The surface this binder covered was mostly helical, a spread of greasy and aromatic side chains with charged groups scattered among them. It belonged to a PadR family transcriptional regulator from Methanomicrobiales. All structures and binding effects described here came from computation, not from measurement.

The target sequence: MSGISNMEAALLGLLSIKPMYPYEIEKCVVEQDMRYWTEISISSIYKVLEKLEKKFLVDVNLSVTESNKVKKTYTLTEKGAQELKNHITGIMSELEISIYQIDLALANLHILTPAEVNSALNAYLASIDTRLACYGELETYLLDHGCKIGNIHLARRRQHLIKAEREWALRFIDEYNAAHDYIPENETGQGSGQRK

The starting design, an 81-residue minibinder: SKAREMFFSLFIFFEKLKKKFSKNSPDDDDDDEDLDEIAEILLKMLGGFDDENLDEVFDFFIFFFVYFFDMFLDYIQKKKK

Predicted complex (target, then binder):
Amino acid sequence: MSGISNMEAALLGLLSIKPMYPYEIEKCVVEQDMRYWTEISISSIYKVLEKLEKKFLVDVNLSVTESNKVKKTYTLTEKGAQELKNHITGIMSELEISIYQIDLALANLHILTPAEVNSALNAYLASIDTRLACYGELETYLLDHGCKIGNIHLARRRQHLIKAEREWALRFIDEYNAAHDYIPENETGQGSGQRK
Amino acid sequence: SKAREMFFSLFIFFEKLKKKFSKNSPDDDDDDEDLDEIAEILLKMLGGFDDENLDEVFDFFIFFFVYFFDMFLDYIQKKKK
């Protein structure tokens, strides 16, 4: 198994495109962290680059800029490229184990009335429909701009997964209501739905 | 550059998405601040690369954009409560 972290892999991924100055790496990664995008802090980038160099995954090269300043450039080594490849292959080869909060709710349905279950699941379905619409807009954007197949499938996979969740939620609420002899009055109101 | 044009269109896309799904509530002042924060993030990302470098990293950049998009969707969902 690859011995690198997701943060290390992200930095190797950037360097796989071209050699970069630490400033270029810092600007891309650090400012994203400040907006909930990543967990990378400014001080940790230089530590990670040092660790990658010690592992022989990147090289540091000195160069002279047009302003006659000496700058360090980080480049991906052959070993670094292989470690990145191993990491990406590993991710693509193994189904990620996920724990979903809805599982906890399903295990504890007994604490809710059928009316409470229906109300919560209707809100759940509404949130699903909103996200599905948003991911559809994202897919249209990516297609319109000629993005590569991997990028398009970031939107398509999200749509596929949430459509499956929607189908499950609809079937569950039907089965739950039948098992409890609960008849929802309609989409907009409450009424008598209990038998016996 | 092509990437800069796409970043510009991303800002417009987010503004359209916010308008379409946020619904006009009496307390929409936070929406303007959120759009400014998104624009600031995008501008800072652009400032990390010149035009030539930005085009080269664009596909990797889309990956980060999609994660930001997911966080944005979580934010607007929570704001409706």

Each trial made one or more swaps in the reference, meaning the best design so far.

The first trial changed Val66 to Met in the binder's third helix, where valine rested against the target's Arg158. In the model, this appeared to leave the binder worse at binding. No reliable pose emerged, so the contacts offered no explanation, and valine stayed.

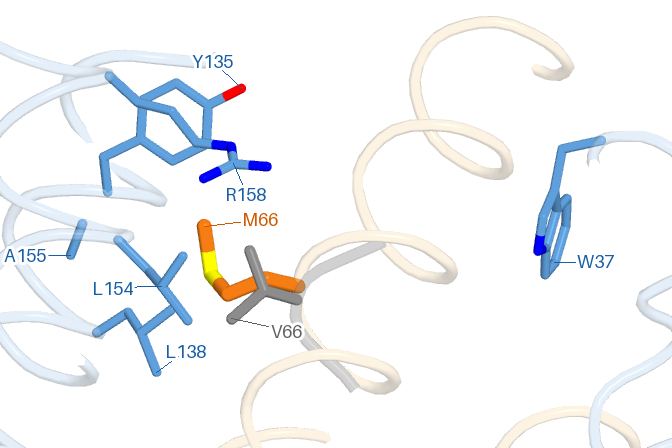
Val66 to Met near target Leu138, Leu154 and Arg158, with the old side chain gray, the new one orange and the target's residues blue. In every panel, a dashed line is a polar contact in that particular model; the description keeps to bonds found in a majority of the models.

Next came two swaps in that helix, Val57 to Ile and Tyr67 to Gln. The valine had grazed the target's Ile17, and the tyrosine had leaned on its Trp37. Predicted association was favored over the starting design, and this pair became the reference. Ile57 now packed against Ile17, while Gln67 only brushed Arg158. The extra carbon may have filled a greasy gap, though neither swap could be credited alone.

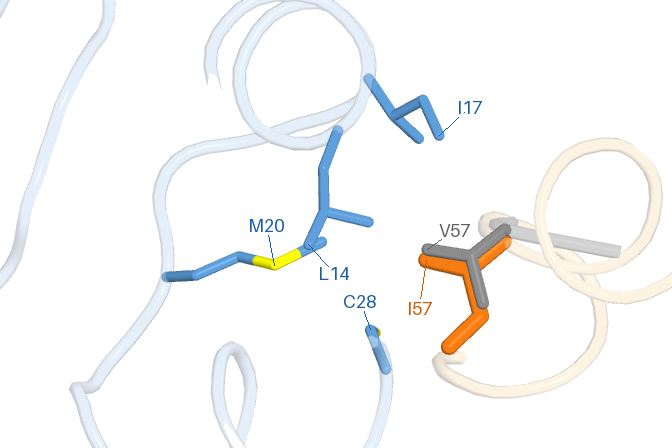
Val57 to Ile beside target Leu14, Ile17, Met20 and Cys28.

Glu37 to Lys reversed a charge in the binder's second helix, at a position with no steady target contact. With lysine in place, the target was predicted to be engaged better, and the swap was kept. Lys37 found no steady partner either. The binder's Phe65 picked up the target's Tyr141, but the contacts did not really explain the gain.

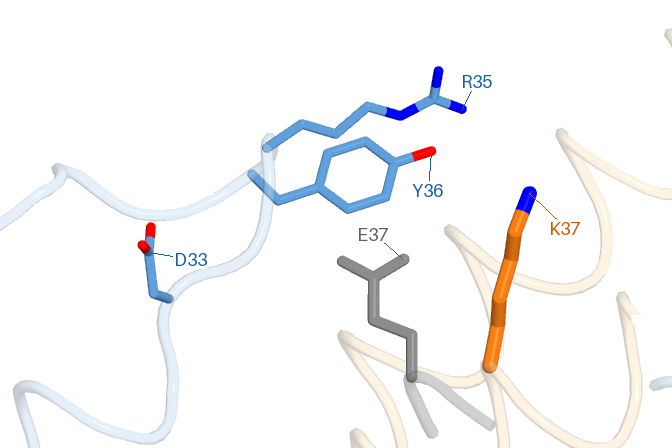
Glu37 to Lys with target Asp33, Arg35 and Tyr36.

Val66 to Met was then tried on the updated reference, where valine touched the target's Leu138, Leu154 and Arg158. This time the substitution was roughly neutral for predicted affinity, and it was not adopted. Methionine reached the same residues, while the binder's Met6 lost contact with Tyr141 and His145. In neither background did the longer side chain seem to offer anything.

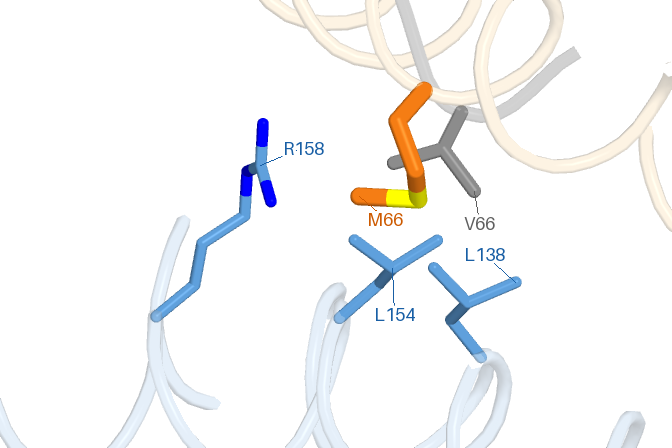
Val66 to Met against target Leu138, Leu154 and Arg158.

The following trial paired Ile62 to Val with Gln77 to Leu. On the target, the isoleucine had packed against Leu142, Cys147 and Asn151, and the glutamine had hydrogen-bonded to Arg131 and the Ser127 backbone. The modelled binding came out about the same, so the reference stood. Val62 retained only Asn151, while Leu77 lay against Thr130 and Arg131. New packing may have offset what was lost.

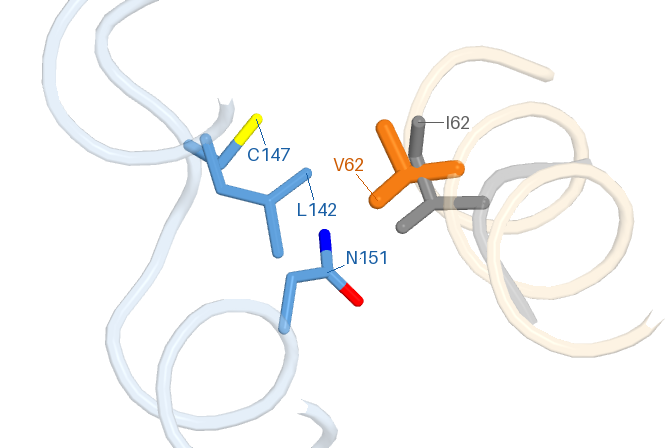
Ile62 to Val near target Leu142, Cys147 and Asn151.

Phe21 to Leu, Asn53 to Glu and Glu56 to Asp arrived together. The first-helix phenylalanine had covered the target's Thr130, Ala133 and Cys134, the loop asparagine had hydrogen-bonded to Lys18, and the glutamate had skimmed Ile17 and Lys18. Association was computed to be disfavored, and the set was dropped. Leu21 scarcely reached Thr130, Glu53 sat near the target's similarly charged Glu24, and Asp56 remained peripheral. Lost packing and repulsion were both plausible causes.

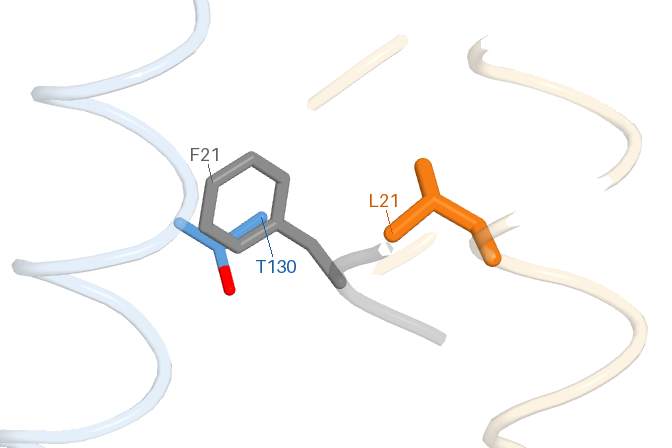
Phe21 to Leu near target Thr130, with the old binder laid onto the new pose.

Another trial combined Leu54 to Asn, Phe58 to Tyr and Asp59 to Tyr. The loop leucine had no steady partner, and Phe58 had touched the target's Cys147. Asp59 had formed a salt bridge with Lys148 and a hydrogen bond with Asn151. The model had this design engaging the target better, and it became the reference.

Tyr59 packed against Cys147 and Lys148 and made a backbone hydrogen bond with Asn151, while the binder's Glu56 took over the salt bridge. Tyr58 made no steady contact, and Asn54 just brushed Ile17 and Lys18. A ring lying along this target loop could have helped, but this trial alone could not separate the swaps.

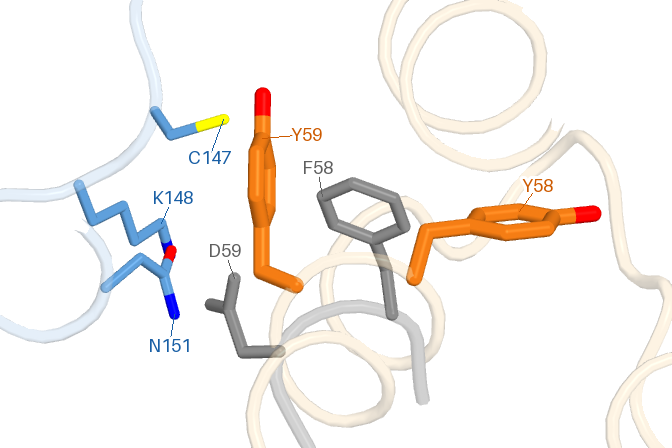
Asp59 to Tyr and Phe58 to Tyr beside target Cys147, Lys148 and Asn151.

Leu10 to Glu altered a first-helix residue that packed on the target's Tyr141 and shared a backbone hydrogen bond with it. The substitution sharply reduced predicted affinity and was discarded. Glutamate kept both contacts, although the binder's Met6 came away from Tyr141 and Cys147. The likely cost was pressing a charge, which prefers water, against an aromatic ring.

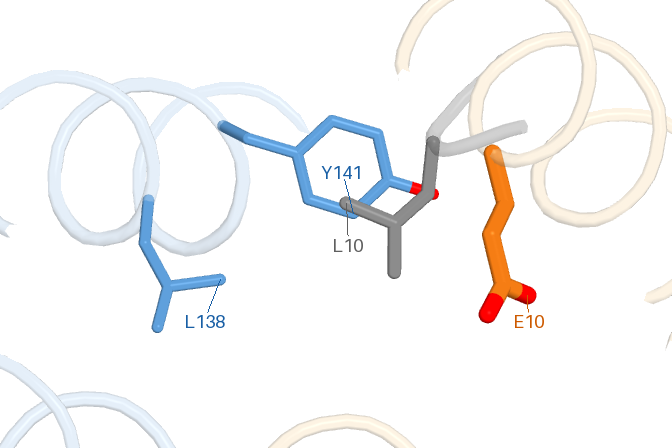
Leu10 to Glu beside target Leu138 and Tyr141.

Tyr59 to Gly removed the side chain lying on the target's Cys147 and Lys148. The binder appeared worse at binding in the model, so tyrosine stayed. Glycine hardly touched Asn151, and the binder's Met6 and Ile62 both lost Cys147. The ring probably helped hold this region together, and glycine also tends to loosen helices.

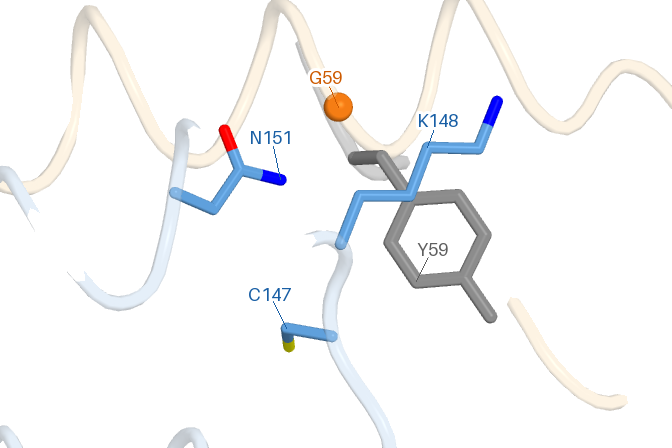
Tyr59 to Gly near target Cys147, Lys148 and Asn151.

Phe63 to His changed a third-helix residue that made only glancing contact with the target's Gln32 and Leu154. Predicted association was strongly disfavored, and the reference held. Histidine still grazed Leu154, so the contacts explained little. Perhaps a more polar ring suited this spot poorly, or the phenylalanine supported the binder's own fold.

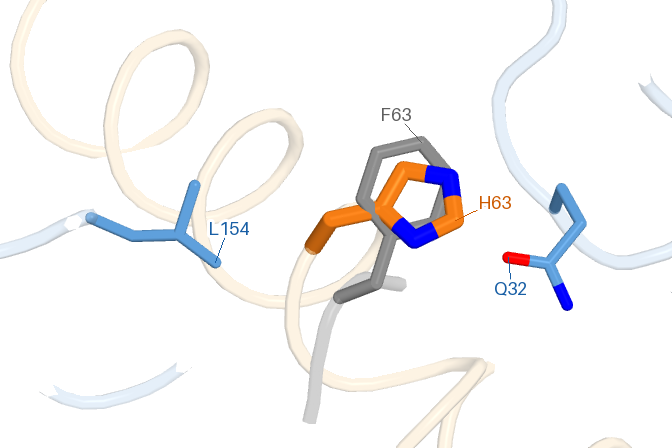
Phe63 to His with target Gln32 and Leu154.

Asn54 to Ile, Glu56 to Gln and Phe60 to Val were tested as a group. Asn54 had lightly touched the target's Ile17 and Lys18, Glu56 had paired with Lys148, and Phe60 had covered Gly13, Leu14 and Ile17. With these in place, the target was predicted to be engaged far worse, and none was kept. There was no trustworthy pose to inspect. Shrinking the ring and neutralizing the salt bridge were both reasonable suspects.

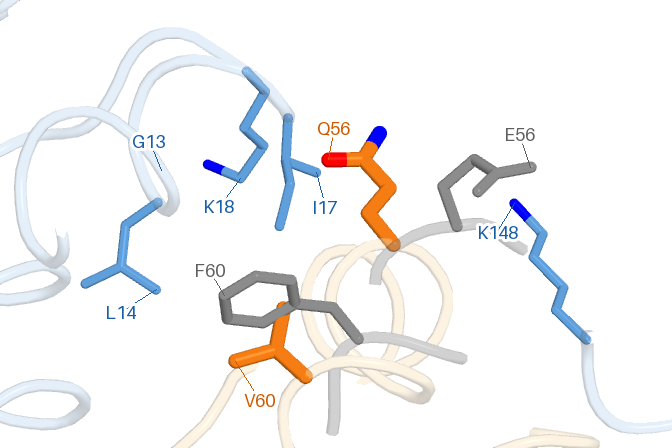
Phe60 to Val and Glu56 to Gln with target Gly13, Leu14, Ile17, Lys18 and Lys148.

Phe49 to Tyr added a hydroxyl to a loop residue that touched the target's Lys18, Met20, Glu24 and Cys28. The substitution was about neutral for computed affinity and was not carried forward. Tyrosine held on to Glu24 alone, suggesting that the exact seating of this ring mattered little.

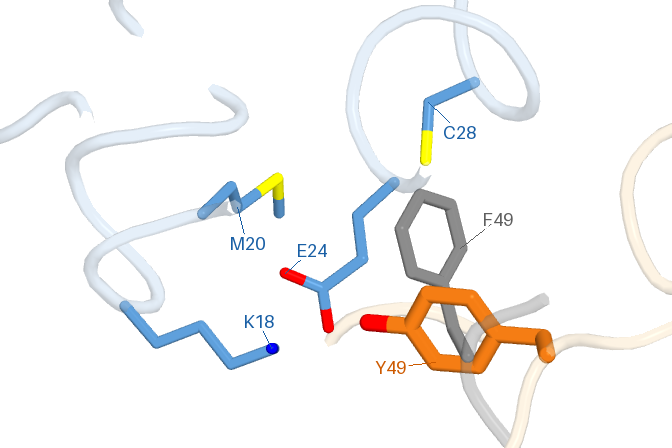
Phe49 to Tyr among target Lys18, Met20, Glu24 and Cys28.

Then came Phe13 to Met, Phe61 to Trp and Gln67 to Lys. Phe13 had rested on the target's Glu137, Leu138 and Tyr141, Phe61 had barely reached Cys28, and Gln67 had no steady contact. In the model, the binder appeared far worse at binding, and the swaps were set aside. Met13 kept the same neighbors and Trp61 packed on Cys28, but Lys67 landed near the positive Arg158. Repulsion there, or the loss of a flat ring beside Tyr141, might have been responsible.

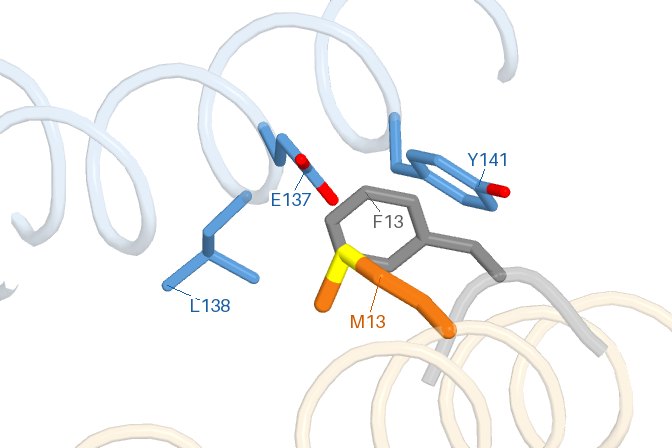
Phe13 to Met against target Glu137, Leu138 and Tyr141.

Met45 to Thr shortened a second-helix side chain that touched the target's Cys28 and Glu31. Predicted association was on par with the reference, which remained unchanged. Threonine kept Cys28, and the binder's Ile38 gained contact with the target's Met34. Long reach seemed unnecessary here.

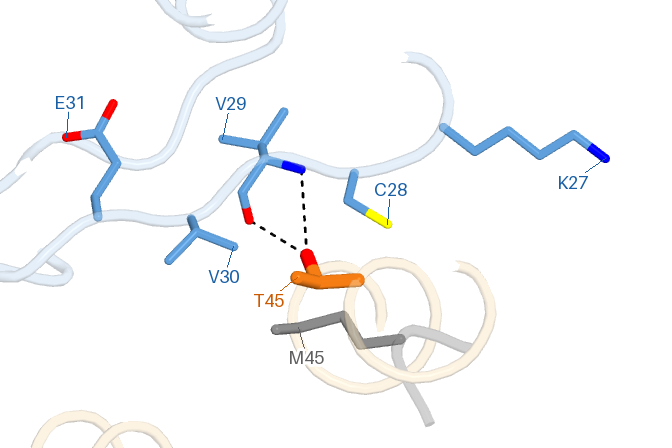
Met45 to Thr near target Cys28 and Glu31.

Ser9 to Tyr enlarged a small first-helix residue sitting against the target's Tyr141. The target was engaged worse in the prediction, so serine stayed. The ring lay on His145 instead, and the salt bridge from the binder's Lys20 to Glu137 disappeared. The added bulk may have nudged the helix.

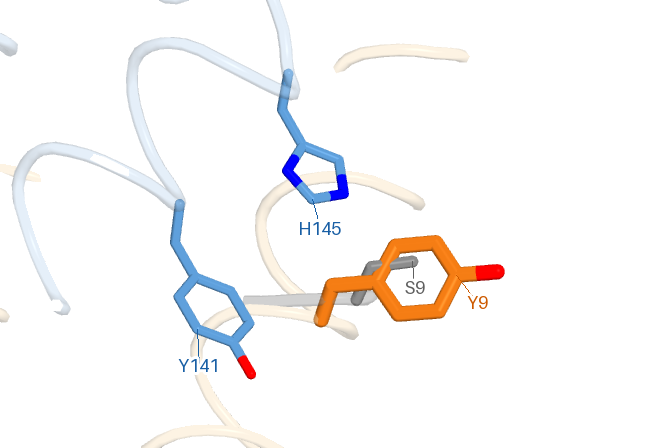
Ser9 to Tyr beside target Tyr141 and His145.

Tyr59 to Asp restored the starting residue where the ring met the target's Cys147, Lys148 and Asn151. The substitution greatly reduced predicted affinity and was rejected. Aspartate regained its salt bridge to Lys148 and its hydrogen bond to Asn151, but missed Cys147, which the binder's Met6 also lost. Together with the glycine result, this suggested that aromatic packing was worth more here than an exposed charge pair.

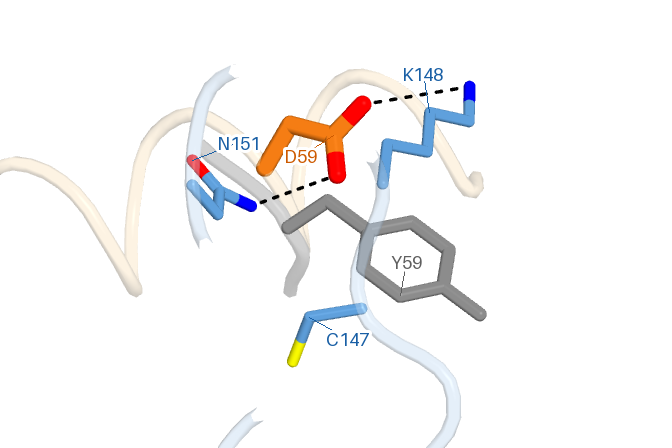
Tyr59 to Asp beside target Cys147, Lys148 and Asn151.

Leu17 to Met changed a first-helix residue that packed on the target's Cys134. The modelled binder appeared better at binding and became the reference. Methionine touched both Cys134 and Glu137, and elsewhere the binder's Asp51 paired with Lys18 and its Phe65 met Leu138. A longer, unbranched chain probably followed the target's helix more closely.

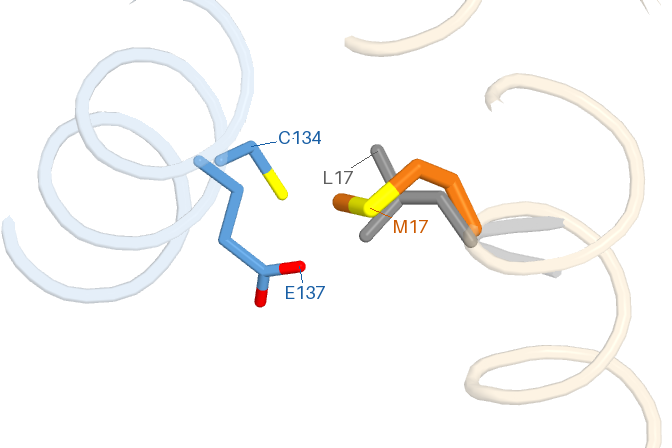
Leu17 to Met against target Cys134 and Glu137.

That design was the best overall, with a confidently modelled interface and far better predicted binding than the start. It carried Leu17 to Met, Glu37 to Lys, Leu54 to Asn, Val57 to Ile, Phe58 to Tyr, Asp59 to Tyr and Tyr67 to Gln.

The final sequence: SKAREMFFSLFIFFEKMKKKFSKNSPDDDDDDEDLDKIAEILLKMLGGFDDENNDEIYYFFIFFFVQFFDMFLDYIQKKKK

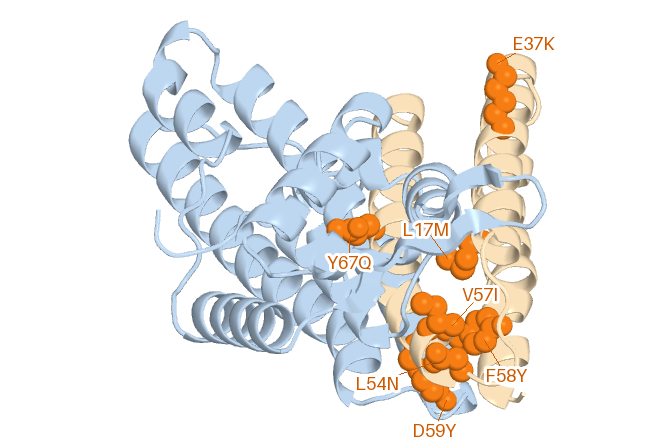
The whole final complex, with the target pale blue, the binder pale orange and the side chains that differ from the start as orange spheres.

The predictions favored a largely nonpolar face on the binder's first and third helices. Leu10, Phe13 and Met17 covered the target's stretch from Cys134 to Tyr141, and an aromatic ring at binder position 59 lay on Cys147 and Lys148. Phenylalanine was preferred at position 63 despite its light contact. Ile57 and Phe60 over the target's Ile17, and Phe21 over Thr130 and Cys134, also looked worth keeping, though the evidence for these and Phe13 came from combined swaps. Around this face, the binder's Lys20, Asp51, Glu56, Asp70 and Asp74 paired with the target's Glu137, Lys18, Lys148, Arg158 and Arg131, respectively.

Binder positions 45 and 49 tolerated the swaps tried, and extra length at 66 brought no benefit. The predictions argued against a negative charge at 10, bulk at 9, glycine or aspartate at 59 and histidine at 63, and more tentatively against placing like charges beside the target's Glu24 or Arg158.